Client: A cysteine sits on one of the strands where this nanobody meets its target, a cupin from an unclassified Flavobacterium.

The target sequence is MQTVVHTAKLLRNEKEVPKSIAHIIIEIVEYVPHSIARKTIIENENNSLTAVSFDEGEIFCEKTTEYDTYIQVIDGNADLTMGKKDIKLKLGESIIIPENTLFCFIANEPFKVTITIIKNSI

The starting nanobody is QVQLQESGGGLVQAGDSLRLSCTTSGSTDNIAATGWFRQAPGEEREFGASIFIGGGTNYADSVKGRFTISRDNAKNTVYLQMNSLKAEDTAVYYCAAFLLGTSDSGSLLSYWGQGTQVTVSS

Predicted complex (target, then binder):
């Protein structure tokens, strides 16, 4: 029995968007066929803000860092699973995923989110 | 490496039930989610259902209420119970295991079985 390894493209553009210019948030990242695409909006030692698009059928699973992760849906609808919770996030809805939490996004339809991580020191 | 084997497909009548099985083996420690996808002839593969390592589940709208995903950890097996089958459920059903994302640069890895045919006649 032969298991097939499948890879989804994870496309990264780590160049920050230009400062002092207005941006249309859903245009910062485009849908790419069979891919998850990321565009950095702001990145520094303490903070990360990215825009991410998911083509239909894409699944992404990850564990958050030691910091909470804020996710806002900016296009489409996103399905999220974490622990025993099933959560559908509609356009304009957001969620905080706690630190050290395993989660998966499932793209039943194409969607875009922003992902924000703020690293607080105490 | 992860190996997956599906079983349980076949020919049934509309309204019937069928249970698919997906057995995993190998290096399973990093599996964050296991899911069922389906592909009808001439169509793109679509998400059916997933179960997260923590026990949470997610379902496509087209199958919600009719399909149930579950897991038997002692047997390393994920099940898809399909009730009230319709002609539009006819497809090859694939089991897939999704690893925790690494910060690796270009791809997300998943492991897929060979698929099992489900045919629902009217």

How do the two fit together?

Consultant: All structures and binding outcomes here are computed, not measured. Numbering runs sequentially along each chain, with no antibody scheme. That cysteine, target C61, meets binder A32 and G101. The binder's CDR3 and the framework just after it follow the target's N-terminal strand, CDR2 covers the region around target G83, and framework phenylalanines rest on target I59.

Client: What is the expected binding outcome of I53Y+S110Y?

Consultant: Probably greatly diminished binding. Binder I53 in CDR2 grazes target L102, and S110 in CDR3 hydrogen-bonds to the backbone of target H6. With both tyrosines, no reliable pose emerges. Crowding is plausible, but either ring could be responsible.

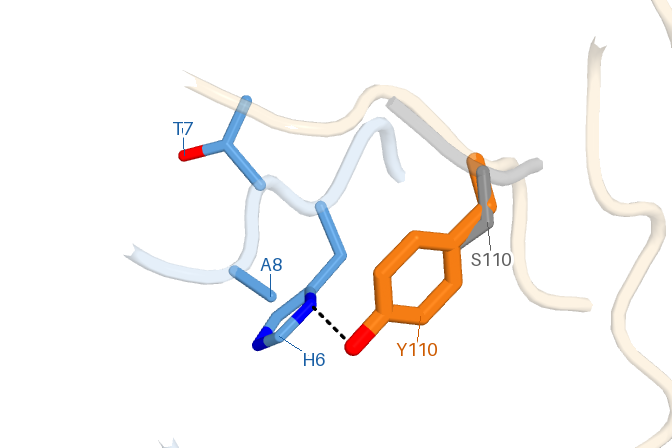
S110Y beside target H6, T7 and A8, with the old side chain gray, the new one orange and target residues blue. These views use one predicted model apiece and draw its polar contacts as dashes; the text counts only contacts that most of the models share.

Client: Explain what S110Q does to binding.

Consultant: It leaves predicted binding about unchanged. Glutamine keeps the backbone pairing with target H6 and trades serine's additional hydrogen bond for packing against that histidine. The serine hydroxyl seems dispensable, and the starting design remains the incumbent.

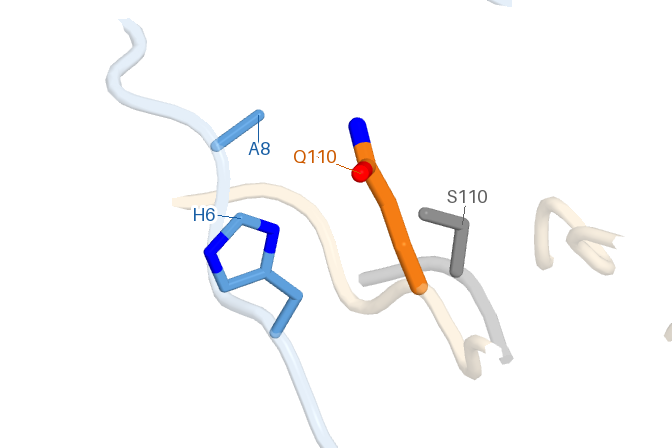
S110Q with target H6 and A8.

Client: Weaker or stronger: the binder with D104E?

Consultant: Neither, in the prediction. This CDR3 aspartate makes a backbone hydrogen bond to target R12, whereas glutamate only brushes it. Lengthening the acid brings no evident benefit by itself.

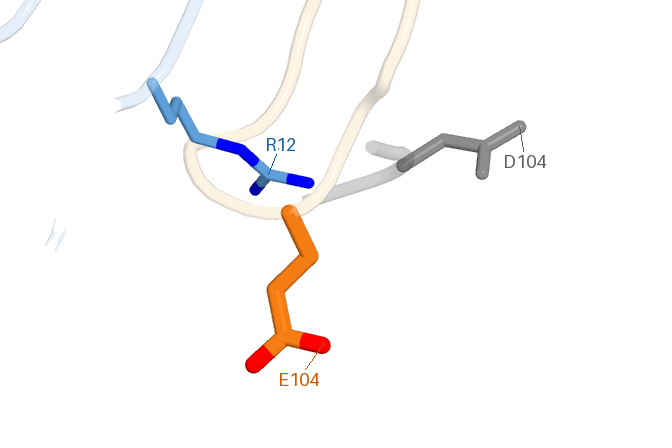
D104E with target R12.

Client: What should I expect from D104E+S105E?

Consultant: Probably improved binding, making this the incumbent. Binder position 104 keeps its backbone hydrogen bond to target R12, and position 105, formerly just skimming target L10 and R12, adds its own. Extra negative charge plausibly suits the arginine. Since D104E alone is neutral, S105E seems to make the difference, by itself or through the pairing. The gain comes even though binder D61 loses its salt bridge to target K88 and binder K64 approaches that like charge.

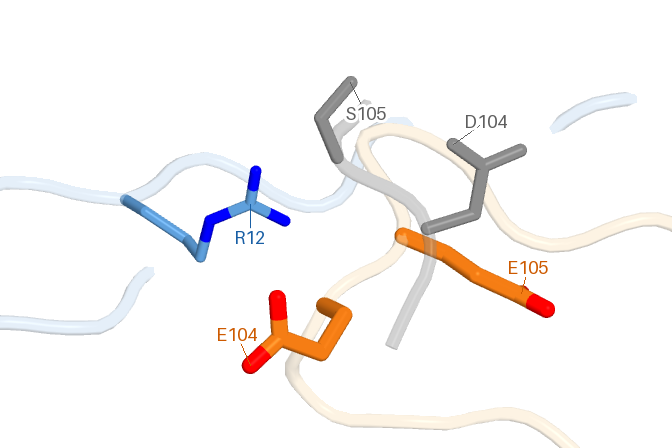
D104E and S105E with target R12.

Client: What does G54D do to binding?

Consultant: It impairs predicted binding. The CDR2 glycine lightly touches target G83 and K84. Aspartate rests against G83 without forming a salt bridge, so it may pay for shedding water and get little back. Binder K64 moves away from target K88, but that evidently does not compensate.

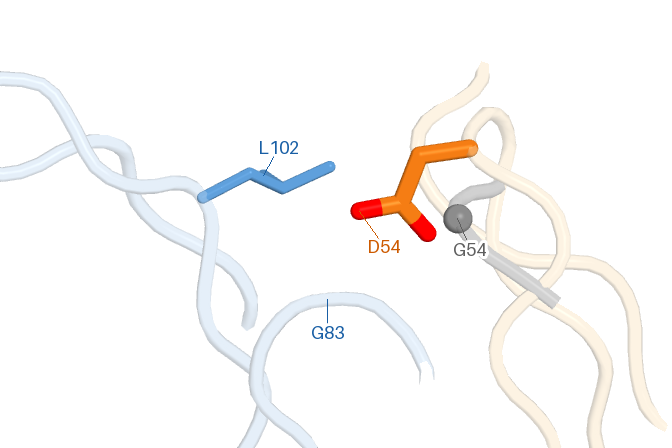
G54D with target G83 and L102.

Client: Is the binder weaker or stronger with A33L?

Consultant: Stronger, as modelled. This CDR1 alanine hardly reaches target C61 and C104, while leucine packs against target C104 and I106. It likely fills spare room over a nonpolar patch. The like-charge approach of binder K64 to target K88 also disappears. A33L joins the two glutamates in the incumbent.

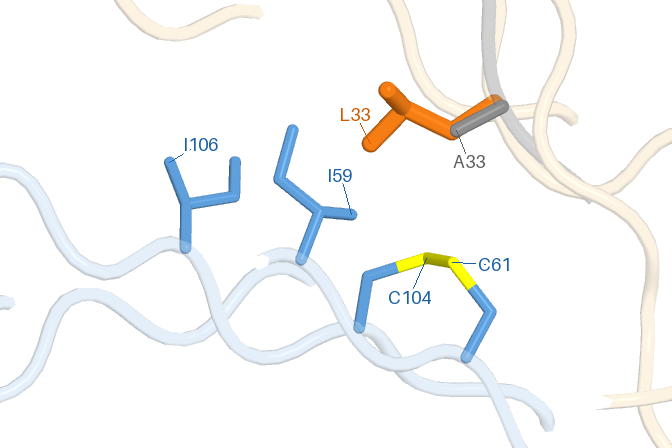
A33L with target I59, C61, C104 and I106.

Client: What is the expected outcome of N58H+F98V?

Consultant: Probably much weaker binding. In CDR2, N58 lies against target D79 and I106 and hydrogen-bonds to target N108. Histidine adds hydrogen bonds to target D79 and D86. In CDR3, valine keeps F98's contact with target I59 and also touches target C61. These richer contacts do not explain the drop, and neither replacement can be singled out.

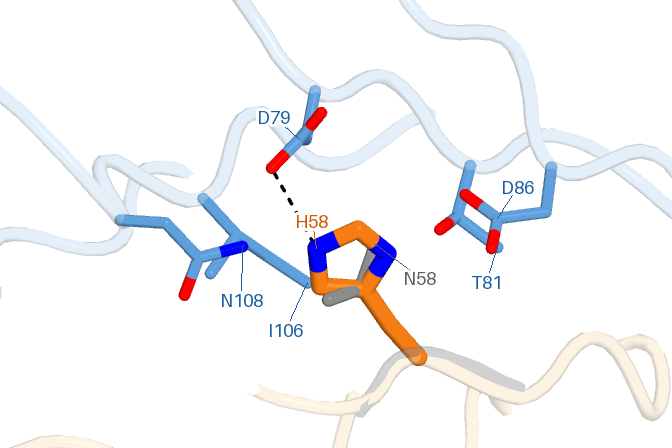
N58H with target D79, T81, D86, I106 and N108.

Client: Explain the effect of F52V+S110L.

Consultant: It severely impairs predicted binding, leaving no dependable pose. Binder F52 in CDR2 spreads over target T81 to G83 and L102 to C104, while S110 pairs with the backbone of target H6. Valine might leave a gap, or leucine might disturb the strand pairing, but the two effects cannot be separated.

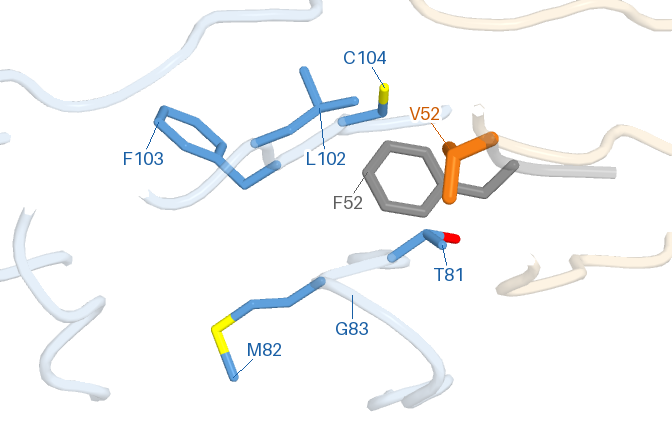
F52V with target T81, M82, G83, L102, F103 and C104.

Client: Weaker or stronger with F52N+E104D?

Consultant: Neither, by prediction. Asparagine exchanges the ring's broad packing for hydrogen bonds to target T81 and the backbone of target G83. Binder A32 and I53 settle against target L102, and binder L33 against target C61, perhaps compensating. In the incumbent, E104 touches target L10 and forms salt bridges with target R12 and R38, while aspartate only grazes R12. So position 52 need not be aromatic, at least in this combination. The incumbent stays.

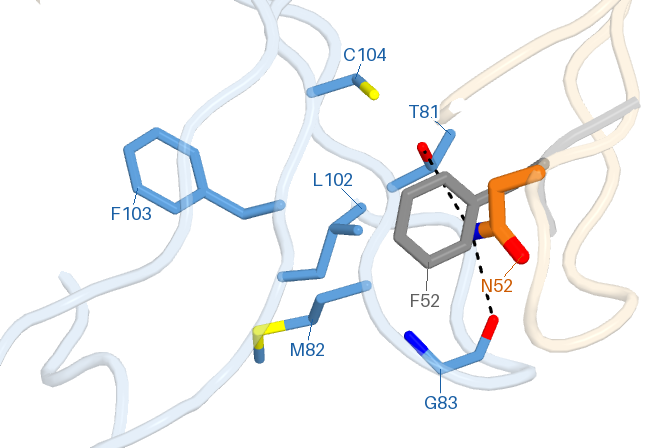
F52N with target T81, M82, G83, L102, F103 and C104.

Client: What outcome is expected for F98K?

Consultant: Probably diminished binding. Lysine retains the phenylalanine's contact with target I59, hydrogen-bonds to its backbone and reaches target C61, while binder N58 loses its bond to target N108. A charge is likely a poor substitute for a ring on this nonpolar surface.

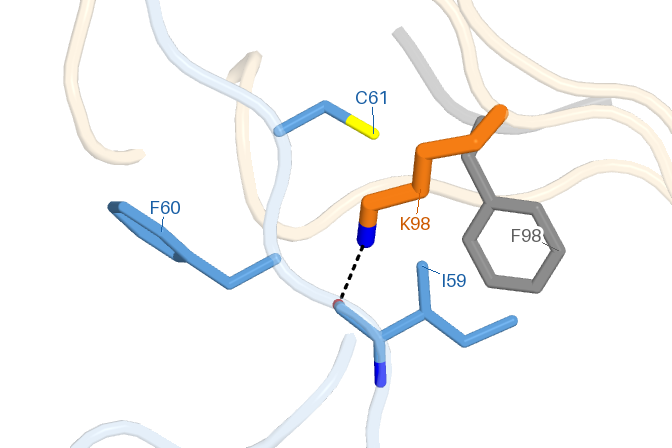
F98K with target I59, F60 and C61.

Client: What does G54I do?

Consultant: It weakens computed binding. Where glycine makes only glancing contact, isoleucine presses on target G83, K84 and L102. Binder L33 gains contact with target C61 and binder N58 a hydrogen bond to target T81, but binder G56 loses its backbone bond to target G83. The branched side chain may shift the loop at a cost exceeding those gains.

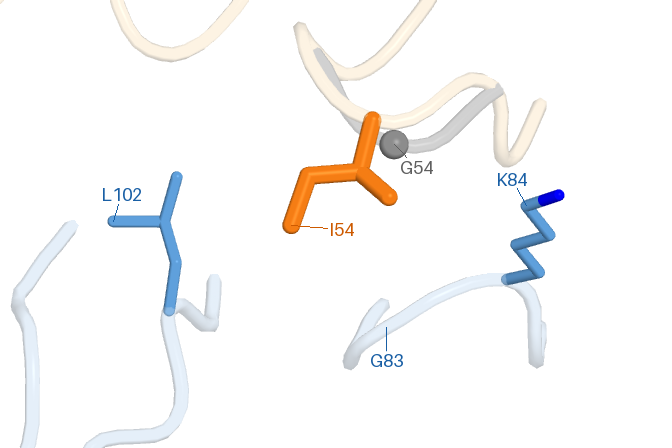
G54I with target G83, K84 and L102.

Client: Weaker or stronger: the binder with E104N?

Consultant: Neither is predicted. Asparagine gives up the salt bridges to target R12 and R38 and the packing on target L10, keeping only a faint touch on R12. Those bridges apparently add little net benefit, perhaps because water competes for them. E104 stays in the incumbent.

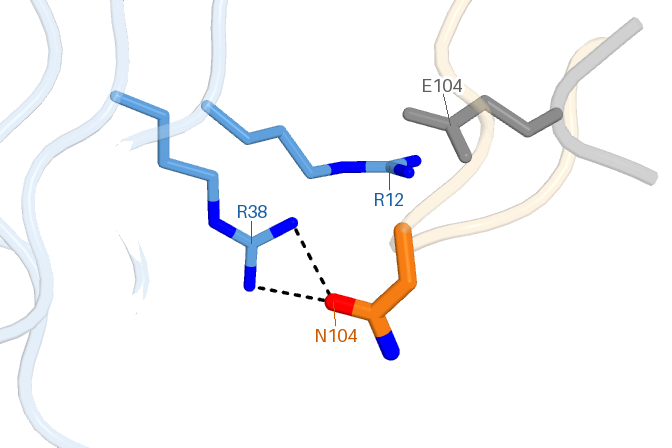
E104N with target R12 and R38, the old binder overlaid on the new pose.

Client: What is the expected binding outcome of G56Y+T57K?

Consultant: Probably a large loss. In CDR2, tyrosine lies across target T81, K84, K85 and D86 but forfeits glycine's backbone bond to target G83. T57 just reaches target D86, and lysine finds no lasting partner. Binder S110 regains a hydrogen bond to the backbone of target H6. The loop may need a glycine's flexibility, or dislike added positive charge near the target's lysines.

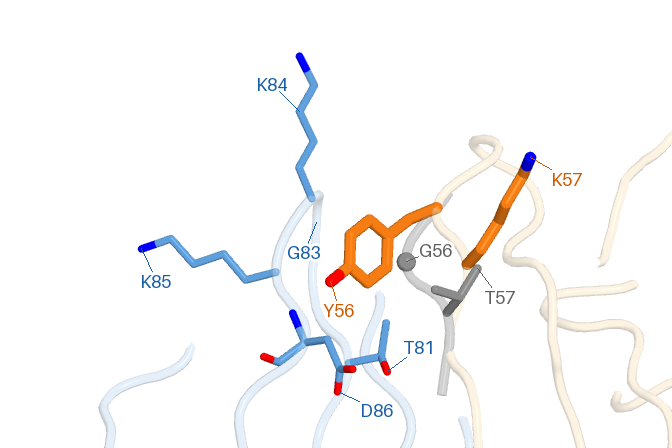
G56Y and T57K with target T81, G83, K84, K85 and D86.

Client: Explain what G55P+E104F does to binding.

Consultant: It impairs modelled binding. In CDR2, glycine's light touch on target G83 gives way to proline against target K84. Phenylalanine abandons the glutamate's salt bridges and packs against the target's V52, F54, F60 and I115. Since E104N loses those bridges harmlessly, a stiffened CDR2 or a repositioned CDR3 is the likelier cause.

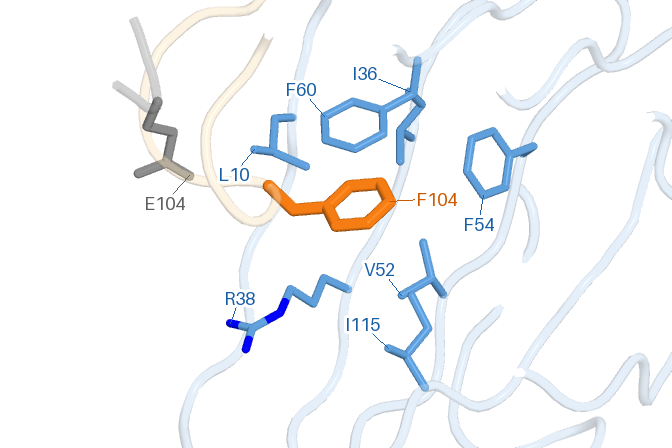
E104F with target L10, I36, R38, V52, F54, F60 and I115, the old binder overlaid on the new pose.

Client: Is L108A+Y111R weaker or stronger?

Consultant: Weaker, the model suggests. Binder L108 in CDR3 contacts target A8 and L10 and bonds to A8's backbone, whereas alanine touches only target F60. Y111 covers target T3 and V5, but arginine scarcely meets V5. Binder L109 and Q114 also let go of target T7 and M1, and binder G56 loses its backbone bond. Despite small gains elsewhere, the grip on the N-terminal strand appears to loosen, through either or both replacements.

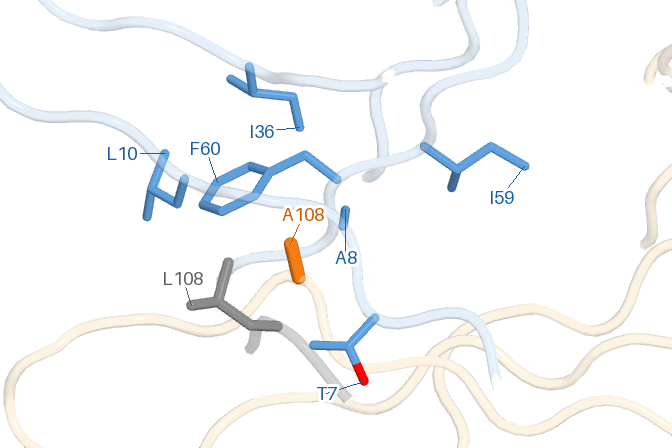
L108A with target T7, A8, L10, I36, I59 and F60.

Client: What should I expect from G54D+L99V?

Consultant: Probably improved binding, so both enter the incumbent. Aspartate turns glycine's slight contacts into packing on target G83 and a backbone hydrogen bond to target K84, although binder G56 loses its bond to G83. In CDR3, L99 brushes target C61, while valine has no consistent contact. Binder A32 gains target L102 and binder L33 gains target I59, though binder E104 nears the like-charged target E62.

Client: How does that square with G54D alone?

Consultant: That earlier design has neither A33L nor L99V. Valine may help the loops settle indirectly, or aspartate may fit better once L33 is present. Neither new replacement earns sole credit.

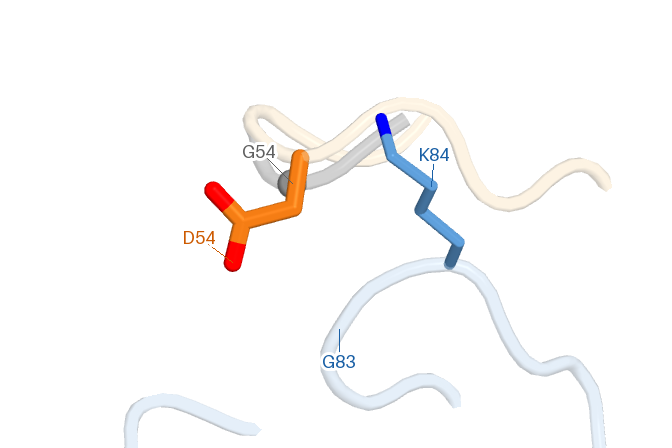
G54D with target G83 and K84.

Client: Explain what L108S does.

Consultant: It sharply reduces predicted binding. Serine preserves the backbone bond to target A8 and contact with target F60, but loses leucine's packing on A8 and target L10. Binder E104 also loses its contact with L10 and its salt bridge to target R12, and binder A32 leaves target L102. Leucine probably anchors CDR3 through nonpolar bulk, which also fits the loss in the design containing L108A.

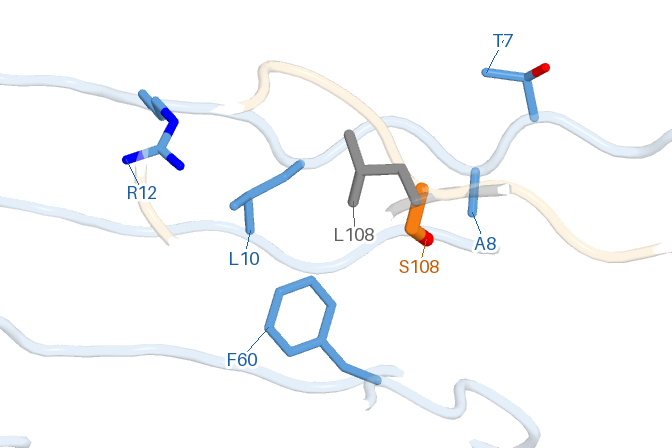
L108S with target T7, A8, L10, R12 and F60.

Client: Weaker or stronger: the binder with I53S+G56A?

Consultant: Far weaker, in the prediction. Binder I53 only grazes target L102, and G56 skims target T81, G83 and K84, yet with both replaced no trustworthy pose remains. Such slight contacts do not explain the loss. These residues may instead maintain CDR2's shape.

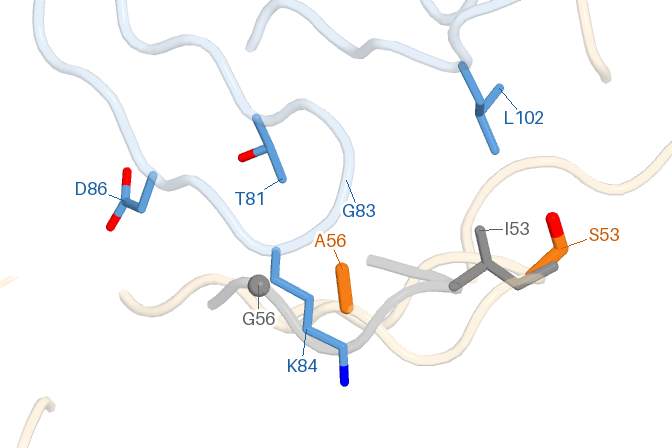
G56A and I53S with target T81, G83, K84, D86 and L102.

Client: Which design is best overall?

Consultant: The one carrying A33L+G54D+L99V+D104E+S105E. Its modelled interface is confident, and its predicted binding is far better than the starting design's.

Its sequence is QVQLQESGGGLVQAGDSLRLSCTTSGSTDNIALTGWFRQAPGEEREFGASIFIDGGTNYADSVKGRFTISRDNAKNTVYLQMNSLKAEDTAVYYCAAFVLGTSEEGSLLSYWGQGTQVTVSS

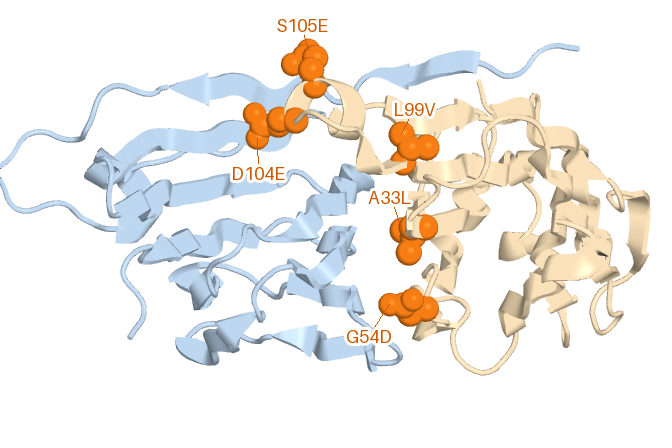
The whole final complex, with the target pale blue, the binder pale orange and side chains that differ from the start as orange spheres.

Client: What does this target want from a binder?

Consultant: The predictions favor nonpolar packing supported by backbone pairing. Binder L108 against target A8, L10 and F60 is the clearest anchor. They also favor leucine at binder position 33, over target I59, C104 and I106, and phenylalanine over lysine at binder position 98. Binder F37 and F47 share that surface, though their importance is untested. Along the target's N-terminal strand, binder L108, S110 and W112 supply backbone bonds, and position 110 accepts glutamine.

Near target R12, they favor glutamates at binder positions 104 and 105, although 104 tolerates a neutral amide. Binder position 52 works with phenylalanine's broad packing, or with asparagine's hydrogen bonds in the one combination tried. D54 is favored only in the company of L33 and V99.

The predictions argue against a small polar residue at binder position 108, a positive charge at 98 and isoleucine at 54. They also suggest keeping binder I53, G55, G56, N58 and Y111, though that evidence comes only from paired replacements. Extra contacts alone are a poor guide here, since several designs gain them and still lose predicted binding.